The target is the FZ domain of rat muscle, skeletal receptor tyrosine protein kinase (MuSK).

Target sequence: ESKGYCAQYRGEVCDAVLVKDSLVFFNTSYPDPEEAQELLIHTAWNELKAVSPLCRPAAEALLCNHLFQECSPGVLPTPMPICREYCLAVKELFCAKEWLAMEGKTHRGLYRSGMHFLPVPECSKLPSMHQDPTACTRL

Starting minibinder: MDLKKIAKKYFGLTEKEADILMENEAIKKLERAIDKGDDEKTFKLAKKFHEFIKIEVRKFRGKDPEYLSLLRKIKKFLEFLVEEFKKKTGN

Co-folded model of the target and the binder:
Amino acid sequence: ESKGYCAQYRGEVCDAVLVKDSLVFFNTSYPDPEEAQELLIHTAWNELKAVSPLCRPAAEALLCNHLFQECSPGVLPTPMPICREYCLAVKELFCAKEWLAMEGKTHRGLYRSGMHFLPVPECSKLPSMHQDPTACTRL
Amino acid sequence: MDLKKIAKKYFGLTEKEADILMENEAIKKLERAIDKGDDEKTFKLAKKFHEFIKIEVRKFRGKDPEYLSLLRKIKKFLEFLVEEFKKKTGN
Repeated sequence: ESKGYCAQYRGEVCDAVLVKDSLVFFNTSYPDPEEAQELLIHTAWNELKAVSPLCRPAAEALLCNHLFQECSPGVLPTPMPICREYCLAVKELFCAKEWLAMEGKTHRGLYRSGMHFLPVPECSKLPSMHQDPTACTRL
Repeated sequence: MDLKKIAKKYFGLTEKEADILMENEAIKKLERAIDKGDDEKTFKLAKKFHEFIKIEVRKFRGKDPEYLSLLRKIKKFLEFLVEEFKKKTGN
């Protein structure tokens, strides 16, 4: 069970990507969620610097919305994942070559170093907008 | 069909932009499908990429004008392929 809170994004990396004034989910399983999640996206951004210009902005939009998920405030703050369809479009269309390398680096990062961790989502585990369009963020 | 030549001549991509397009693996798959005469696969791939290019154009409206310009050119290029192969497949 993930616990956290909704707040506005105040970081630097995703400022131009995320919807202004929207609430995003911060996971309190991290001691300092805002700093921890920002480090993850900062690391991912550095890995994206060399990818194709057709891929890079699509991947940036995906990863920012994956790491800073739209959040519904209330009694139980609830993150909303991105929709499977956009994840697959980035994986298979915009970034097909780049995604394979990113997946491999993620696995090696888990074994070797957090500094090489690239948190790409597993698209198949995301909800489909065609099955329930209210269960995921349509990017 | 020479996709790079078509993209440059008819859809306004520069040499650099056309190289970016042709290096994309989904576009390479499309090119291979065309080379094999697999018109149904060509139509389906072009249509799928076109659908998501339209989403991406909407997402970047008012943002990143260089990327948006490239996306719009690719959108028109994919529209051509979708229409051409719609005729060939009877879709």

All structures and outcomes below come from a structural model, so they are plausible predictions that no experiment has checked.

## Variant 1: I53Y, F60I, D64L

On binder helix 4, I53 rests against target F94 and F60 against target P57, which binder loop residue D64 only grazes. The variant underperforms the starting design in silico by a wide margin. No reliable pose emerges. Disturbed nonpolar packing may be responsible, but no single mutation can be blamed.

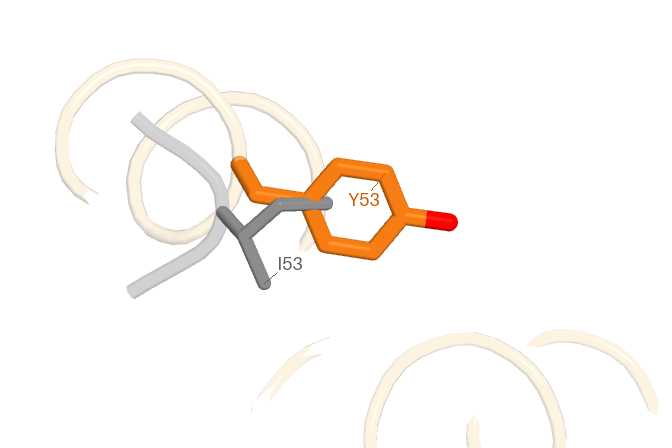
I53Y, with the old binder laid onto the new pose and no target residue near enough to draw; close-ups show old side chains in gray, new ones in orange and target residues in blue. In every panel, a dashed line is a polar contact in that particular model; the text follows the consensus of the predictions, so the two can differ.

## Variant 2: F52V, Y67F

Binder F52, on helix 4, covers target E85, A89 and L93. Binder Y67, on helix 5, touches target L54 and P57 and hydrogen-bonds to the L54 backbone. In silico, the pair underperforms badly. The pose is uncertain; shrinking one side chain and removing the other's hydroxyl could each contribute.

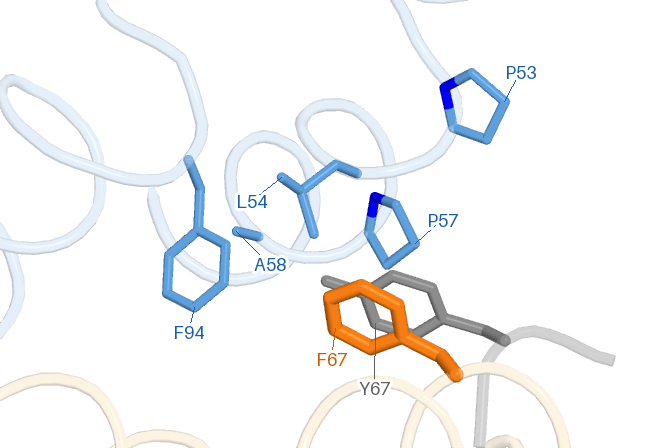
Y67F near target L54, P57 and F94.

## Variant 3: F52Q

The binder ring lying against target E85, A89 and L93 becomes a polar amide. This variant outperforms the start in silico and becomes the working design. Q52 keeps A89 and L93 but leaves E85. Glutamine plausibly suits a spot where nonpolar target residues border acidic ones.

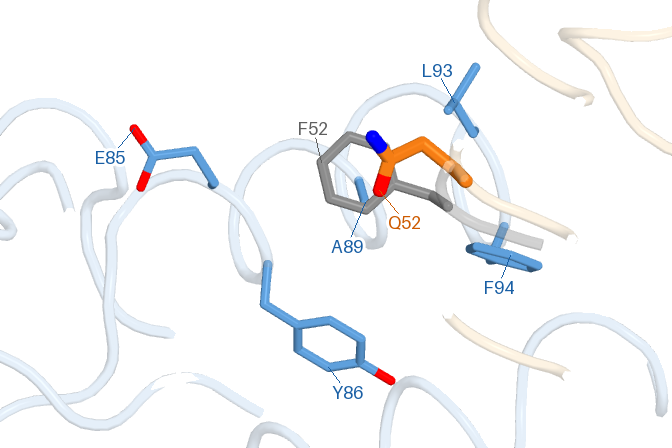
F52Q beside target E85, A89 and L93.

## Variant 4: I20E, N24D

Binder I20, on helix 2, meets target P53, while binder loop residue N24 touches target L54 and hydrogen-bonds to the L93 backbone. The result heavily underperforms the working design in silico, with no dependable pose. Two carboxylates probably fit this nonpolar patch poorly, and aspartate lacks asparagine's side-chain hydrogen-bond donor.

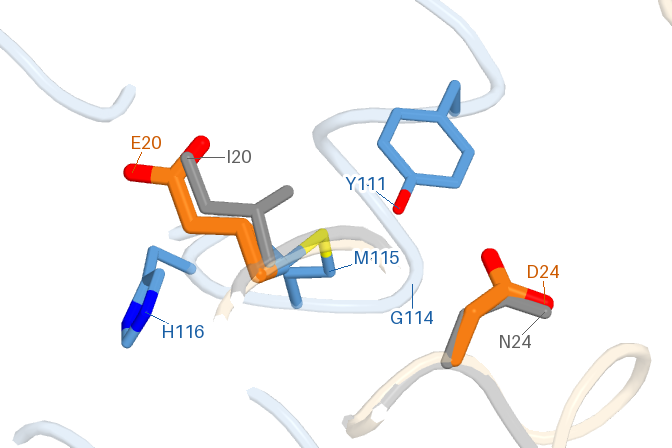
I20E and N24D, with the old binder laid onto the new pose, near target Y111, M115 and H116.

## Variant 5: N24K

Binder N24, the loop's link to target L54 and L93, now changes alone. Performance in silico is about level, so N24 stays. K24 retains L54, hydrogen-bonds to the target F94 backbone and forms a salt bridge with target E98. Losses elsewhere, including binder F49's contact with target F94, may cancel these gains.

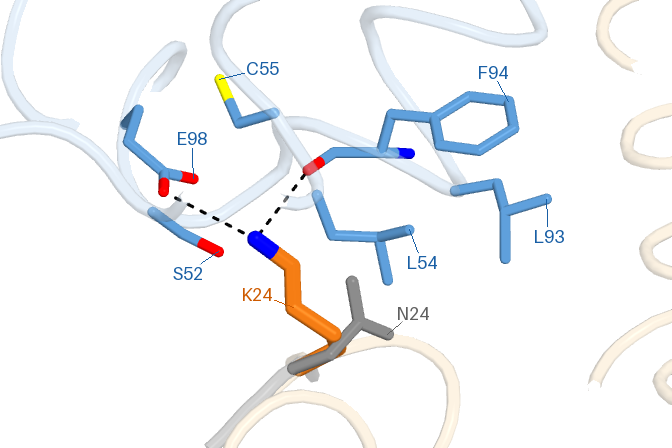
N24K among target L54, L93, F94 and E98.

## Variant 6: D64Y, Y67W

Binder D64 skims target P57, and binder Y67 engages both P57 and L54. The variant roughly matches the working design in silico and is not kept. Y64 settles on P57, while W67 preserves the L54 backbone bond and adds target A58 and F94. Binder E56 loses its hydrogen bond to target Y86, possibly offsetting the extra packing.

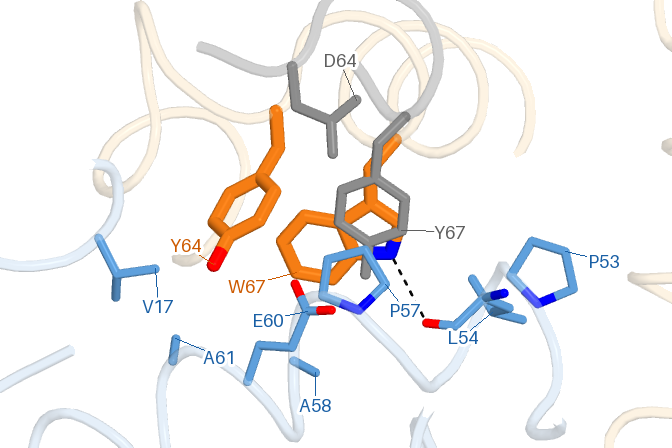
Y67W and D64Y by target L54, P57 and A58.

## Variant 7: F49I, K59Y, D64M

On binder helix 4, F49 contacts target L93 and F94, and K59 contacts target Y86 and L139. Binder D64 brushes target P57. Together the mutations underperform sharply in silico. Y59 reaches target V17, A61, N65 and L139, and M64 meets P57, but I49 has no lasting target contact. Losing the ring against L93 may outweigh the additions.

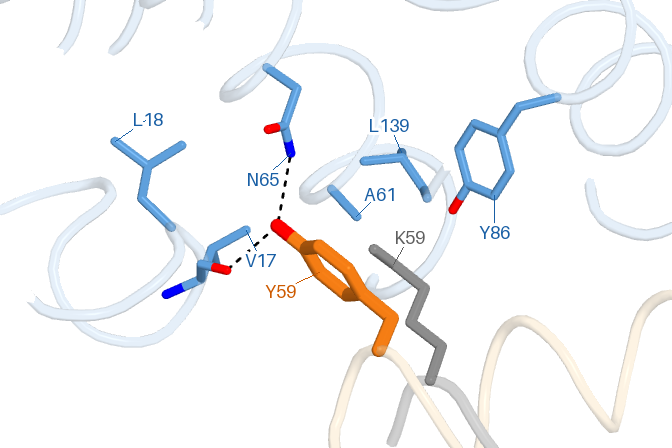
K59Y with target V17, A61, N65 and L139.

## Variant 8: N24F, K63S

Both positions lie in binder loops: N24 engages target L54 and the L93 backbone, and K63 just reaches target V17. This pair greatly underperforms in silico and cannot be placed reliably. Unlike asparagine or lysine, phenylalanine offers no side-chain hydrogen bond to the target backbone. That is a plausible cause, though K63S may contribute.

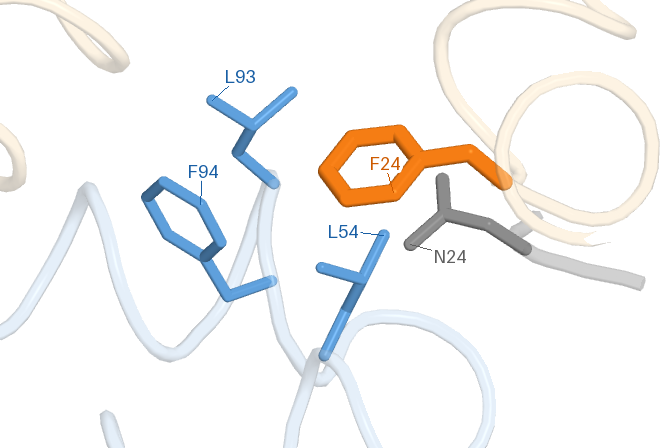
N24F next to target L54, L93 and F94.

## Variant 9: E56F, L70M

Binder E56, on helix 4, lies against target Y86 and F94 and hydrogen-bonds to Y86. Binder L70, on helix 5, has no stable target contact. The variant strongly outperforms in silico, and both mutations enter the working design.

F56 nestles among target A58, Y86, A89, V90 and F94, and M70 reaches target L54. Binder Q52 also gains a hydrogen bond to target E92. Replacing a charge with a ring in a hydrophobic pocket likely helps, although neither mutation is tested alone.

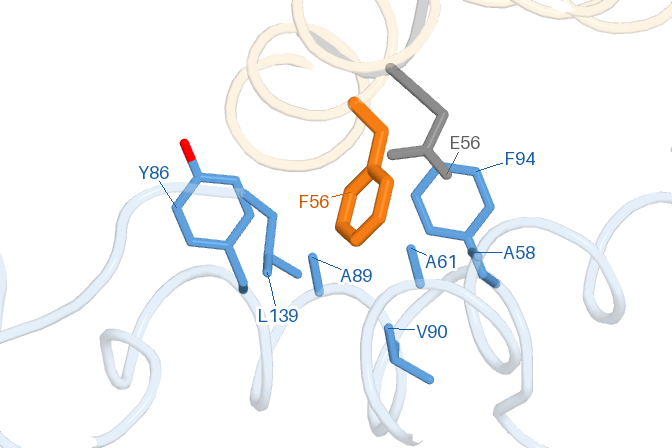
E56F among target A58, Y86, A89, V90 and F94.

## Variant 10: F56I, K59E

Binder F56 occupies that pocket, and binder K59 leans on target L139. Little changes in silico, and the working design stands. I56 keeps target Y86, A89 and F94 but loses A58 and V90, while E59 adds target A61, Y86 and a backbone-to-backbone bond with L139. A smaller hydrophobe appears tolerable, perhaps with help from its neighbor.

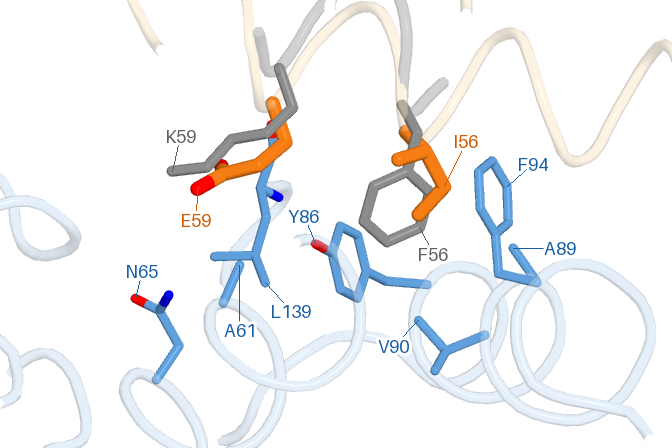
F56I and K59E near target A61, Y86, F94 and L139.

## Variant 11: Q52K, K59F

Binder Q52 touches target A89 and hydrogen-bonds to E92; binder K59 touches target L139. The in silico result is a near tie, and neither mutation is retained. K52 forms a salt bridge with E92, and F59 extends to target V17 and A61. Binder K48 loses its own bridge to E92, so the charge pairing may simply move.

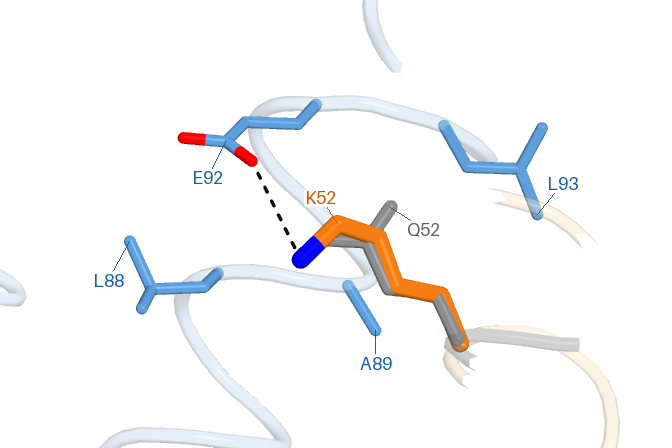
Q52K beside target A89, E92 and L93.

## Variant 12: Q52K, I53M, I55L

Along binder helix 4, Q52 meets target A89 and E92, I53 grazes target L93 and F94, and I55 rests on target E85 and Y86. The variant neither outperforms nor underperforms appreciably in silico and is set aside. K52 bridges to E92, M53 sits more firmly on L93 and F94, and L55 adds target M129. These contacts do not explain the flat result.

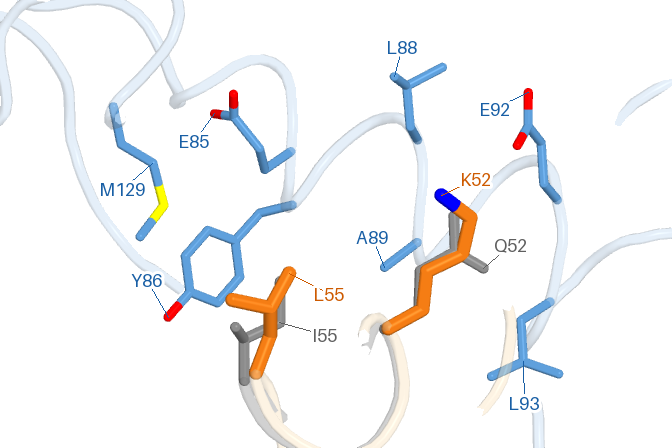
Q52K and I55L with target E85, Y86, E92 and M129.

## Variant 13: K29M, F60Y, M70L

Binder K29, on helix 3, has no persistent target partner; binder F60 touches target P57, and binder M70 target L54. In silico performance is essentially unchanged, so nothing carries forward. Neither M29 nor Y60 holds a target contact, and L70 only brushes L54. Tolerance of this reversal at 70 suggests, without proving, that E56F matters more in variant 9.

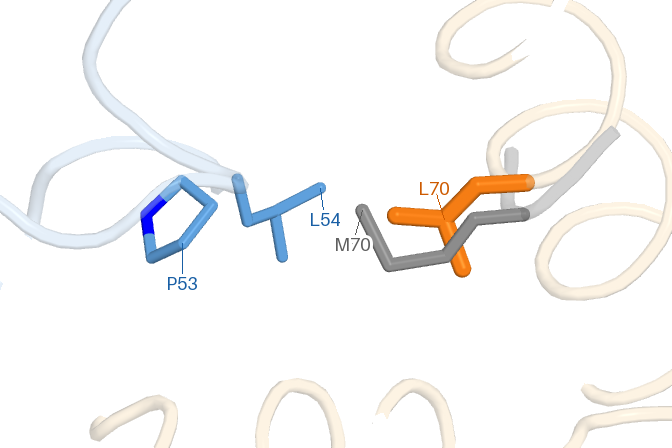
M70L near target P53 and L54.

## Variant 14: Q52Y, F60Y

The binder residues replaced are Q52, against target A89 and E92, and F60, against target P57. The pair runs about even in silico and is not adopted. Y52 keeps the E92 hydrogen bond and spreads over target L88 and L93, while Y60 disengages. Position 52 seems able to accommodate a ring with a polar tip.

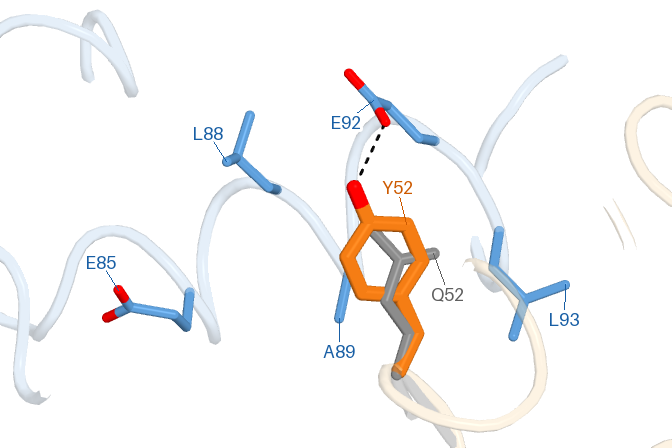
Q52Y alongside target L88, A89, E92 and L93.

## Variant 15: K29R, D35E, K59M

K29 and D35, on binder helix 3, lack regular target contacts, and binder K59 touches target L139. By a slight margin the variant outperforms in silico, and all three mutations join the working design. M59 keeps L139 and adds target A61, while R29 and E35 remain unengaged. The added nonpolar contact is a plausible, but not isolated, cause.

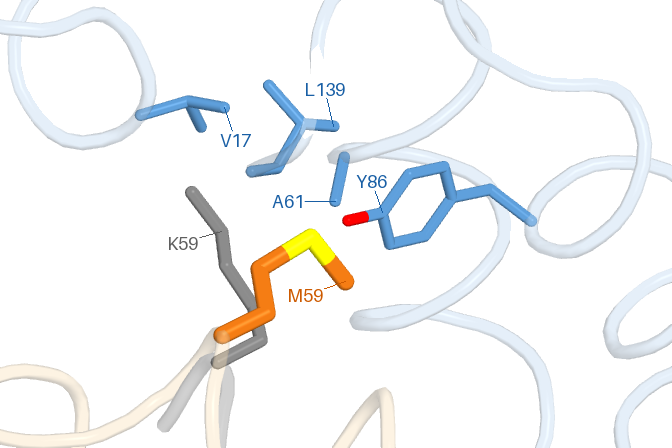
K59M with target A61, Y86 and L139.

## Variant 16: I53T

In the working design, binder I53 sits against target L93 and F94. Threonine performs comparably in silico, and isoleucine stays. T53 makes only glancing contact with both, which suggests that close packing here contributes little.

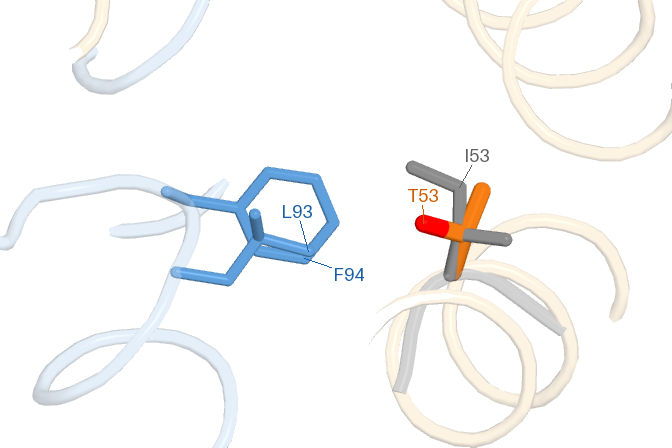
I53T beside target L93 and F94.

## Variant 17: A26M, F60Y

Binder A26, on helix 3, abuts target L93, and binder F60 lies on target P57 and A61. The combination underperforms severely in silico. M26 adds target A96 and Y60 hydrogen-bonds to the P57 backbone, but binder N24 loses its bond to the target F94 backbone. Since F60Y is tolerated in variants 13 and 14, bulk at 26 is the likelier cause, though the backgrounds differ.

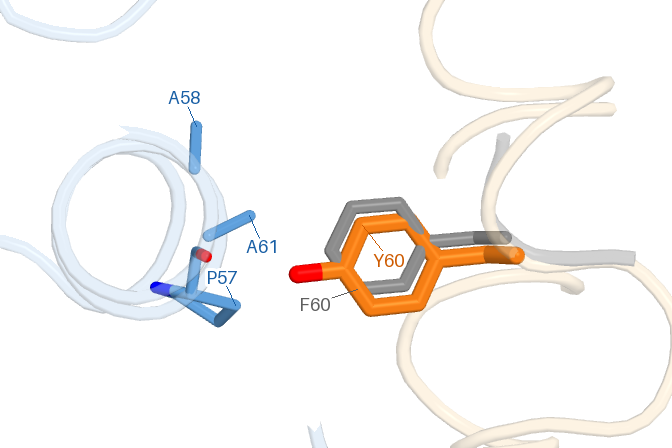
F60Y by target P57, A58 and A61.

## Variant 18: Q52M, F56Y

Binder Q52 contacts target A89 and L93 and hydrogen-bonds to E92, while binder F56 fills the pocket by target Y86 and F94. This variant underperforms slightly in silico. M52 touches E92 without the hydrogen bond. Y56 bonds to the A89 and F94 backbones but leaves Y86. Either the lost E92 bond or the cost of burying a hydroxyl could explain the dip.

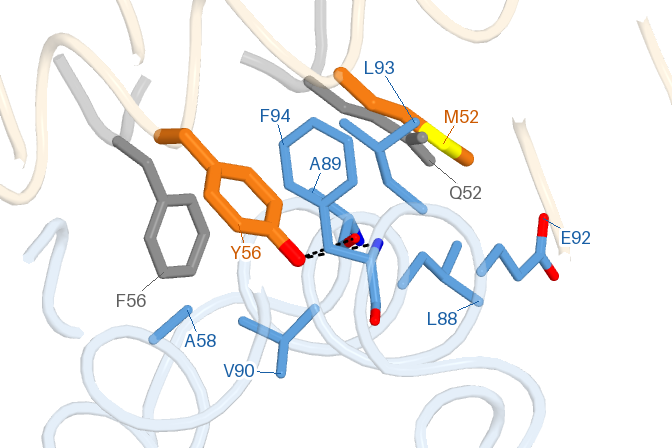
F56Y and Q52M among target A89, E92, L93 and F94.

## Variant 19: F49L, F56W, L71Y

Binder F49 touches target L93, binder F56 sits in the pocket, and binder L71, on helix 5, meets target F94. In silico, the variant underperforms by a large margin. L49 keeps L93, W56 adds target A61 and L62, and Y71 hydrogen-bonds to the target L54 backbone. However, binder N24 loses its F94 backbone bond, and binder Q52 and I53 come off L93. The larger rings may wedge the surfaces out of register.

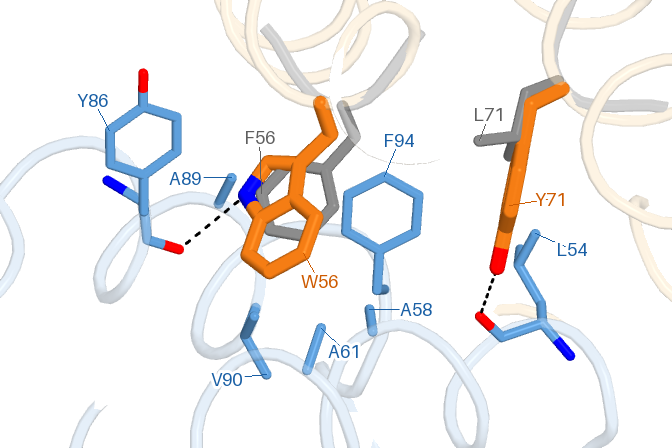
F56W and L71Y near target L54, A61, Y86 and F94.

## What the predictions favor

The best design is variant 15, which carries K29R, D35E, F52Q, E56F, K59M and L70M. It far outperforms the start in silico, and its interface is predicted with confidence.

Final sequence: MDLKKIAKKYFGLTEKEADILMENEAIKRLERAIEKGDDEKTFKLAKKFHEQIKIFVRMFRGKDPEYLSMLRKIKKFLEFLVEEFKKKTGN

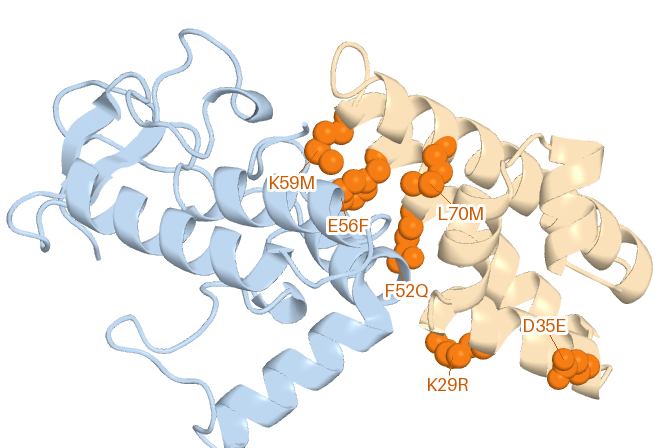
The whole final complex, with the target pale blue, the binder pale orange and side chains that differ from the start as orange spheres.

The predictions favor a mostly nonpolar face on binder helix 4, centered on a hydrophobic residue at 56 in the pocket of target A58, Y86, A89, V90 and F94. Phenylalanine fits, and isoleucine is tolerated alongside K59E. Binder F49 and a small A26 cover target L93, while binder I20, Y67 and M70 gather around target L54.

Polar contacts frame this patch. Binder 24 and 67 appear to need side chains that can donate hydrogen bonds to the target backbone: asparagine or lysine at 24, tyrosine or tryptophan at 67. Target E92 pairs with binder K48 and with glutamine, lysine or tyrosine at binder 52. Binder 53, 59 and 60 accept some variation, with methionine at 59 part of a slight gain.

The changes to avoid are inferred from combined mutations: acids at binder 20 and 24, a nonpolar ring at 24, bulk at 26, smaller residues at 49, tyrosine at 53, and tryptophan at 56 with tyrosine at 71. Extra contacts alone often bring no gain in predicted binding, especially when existing ones are displaced.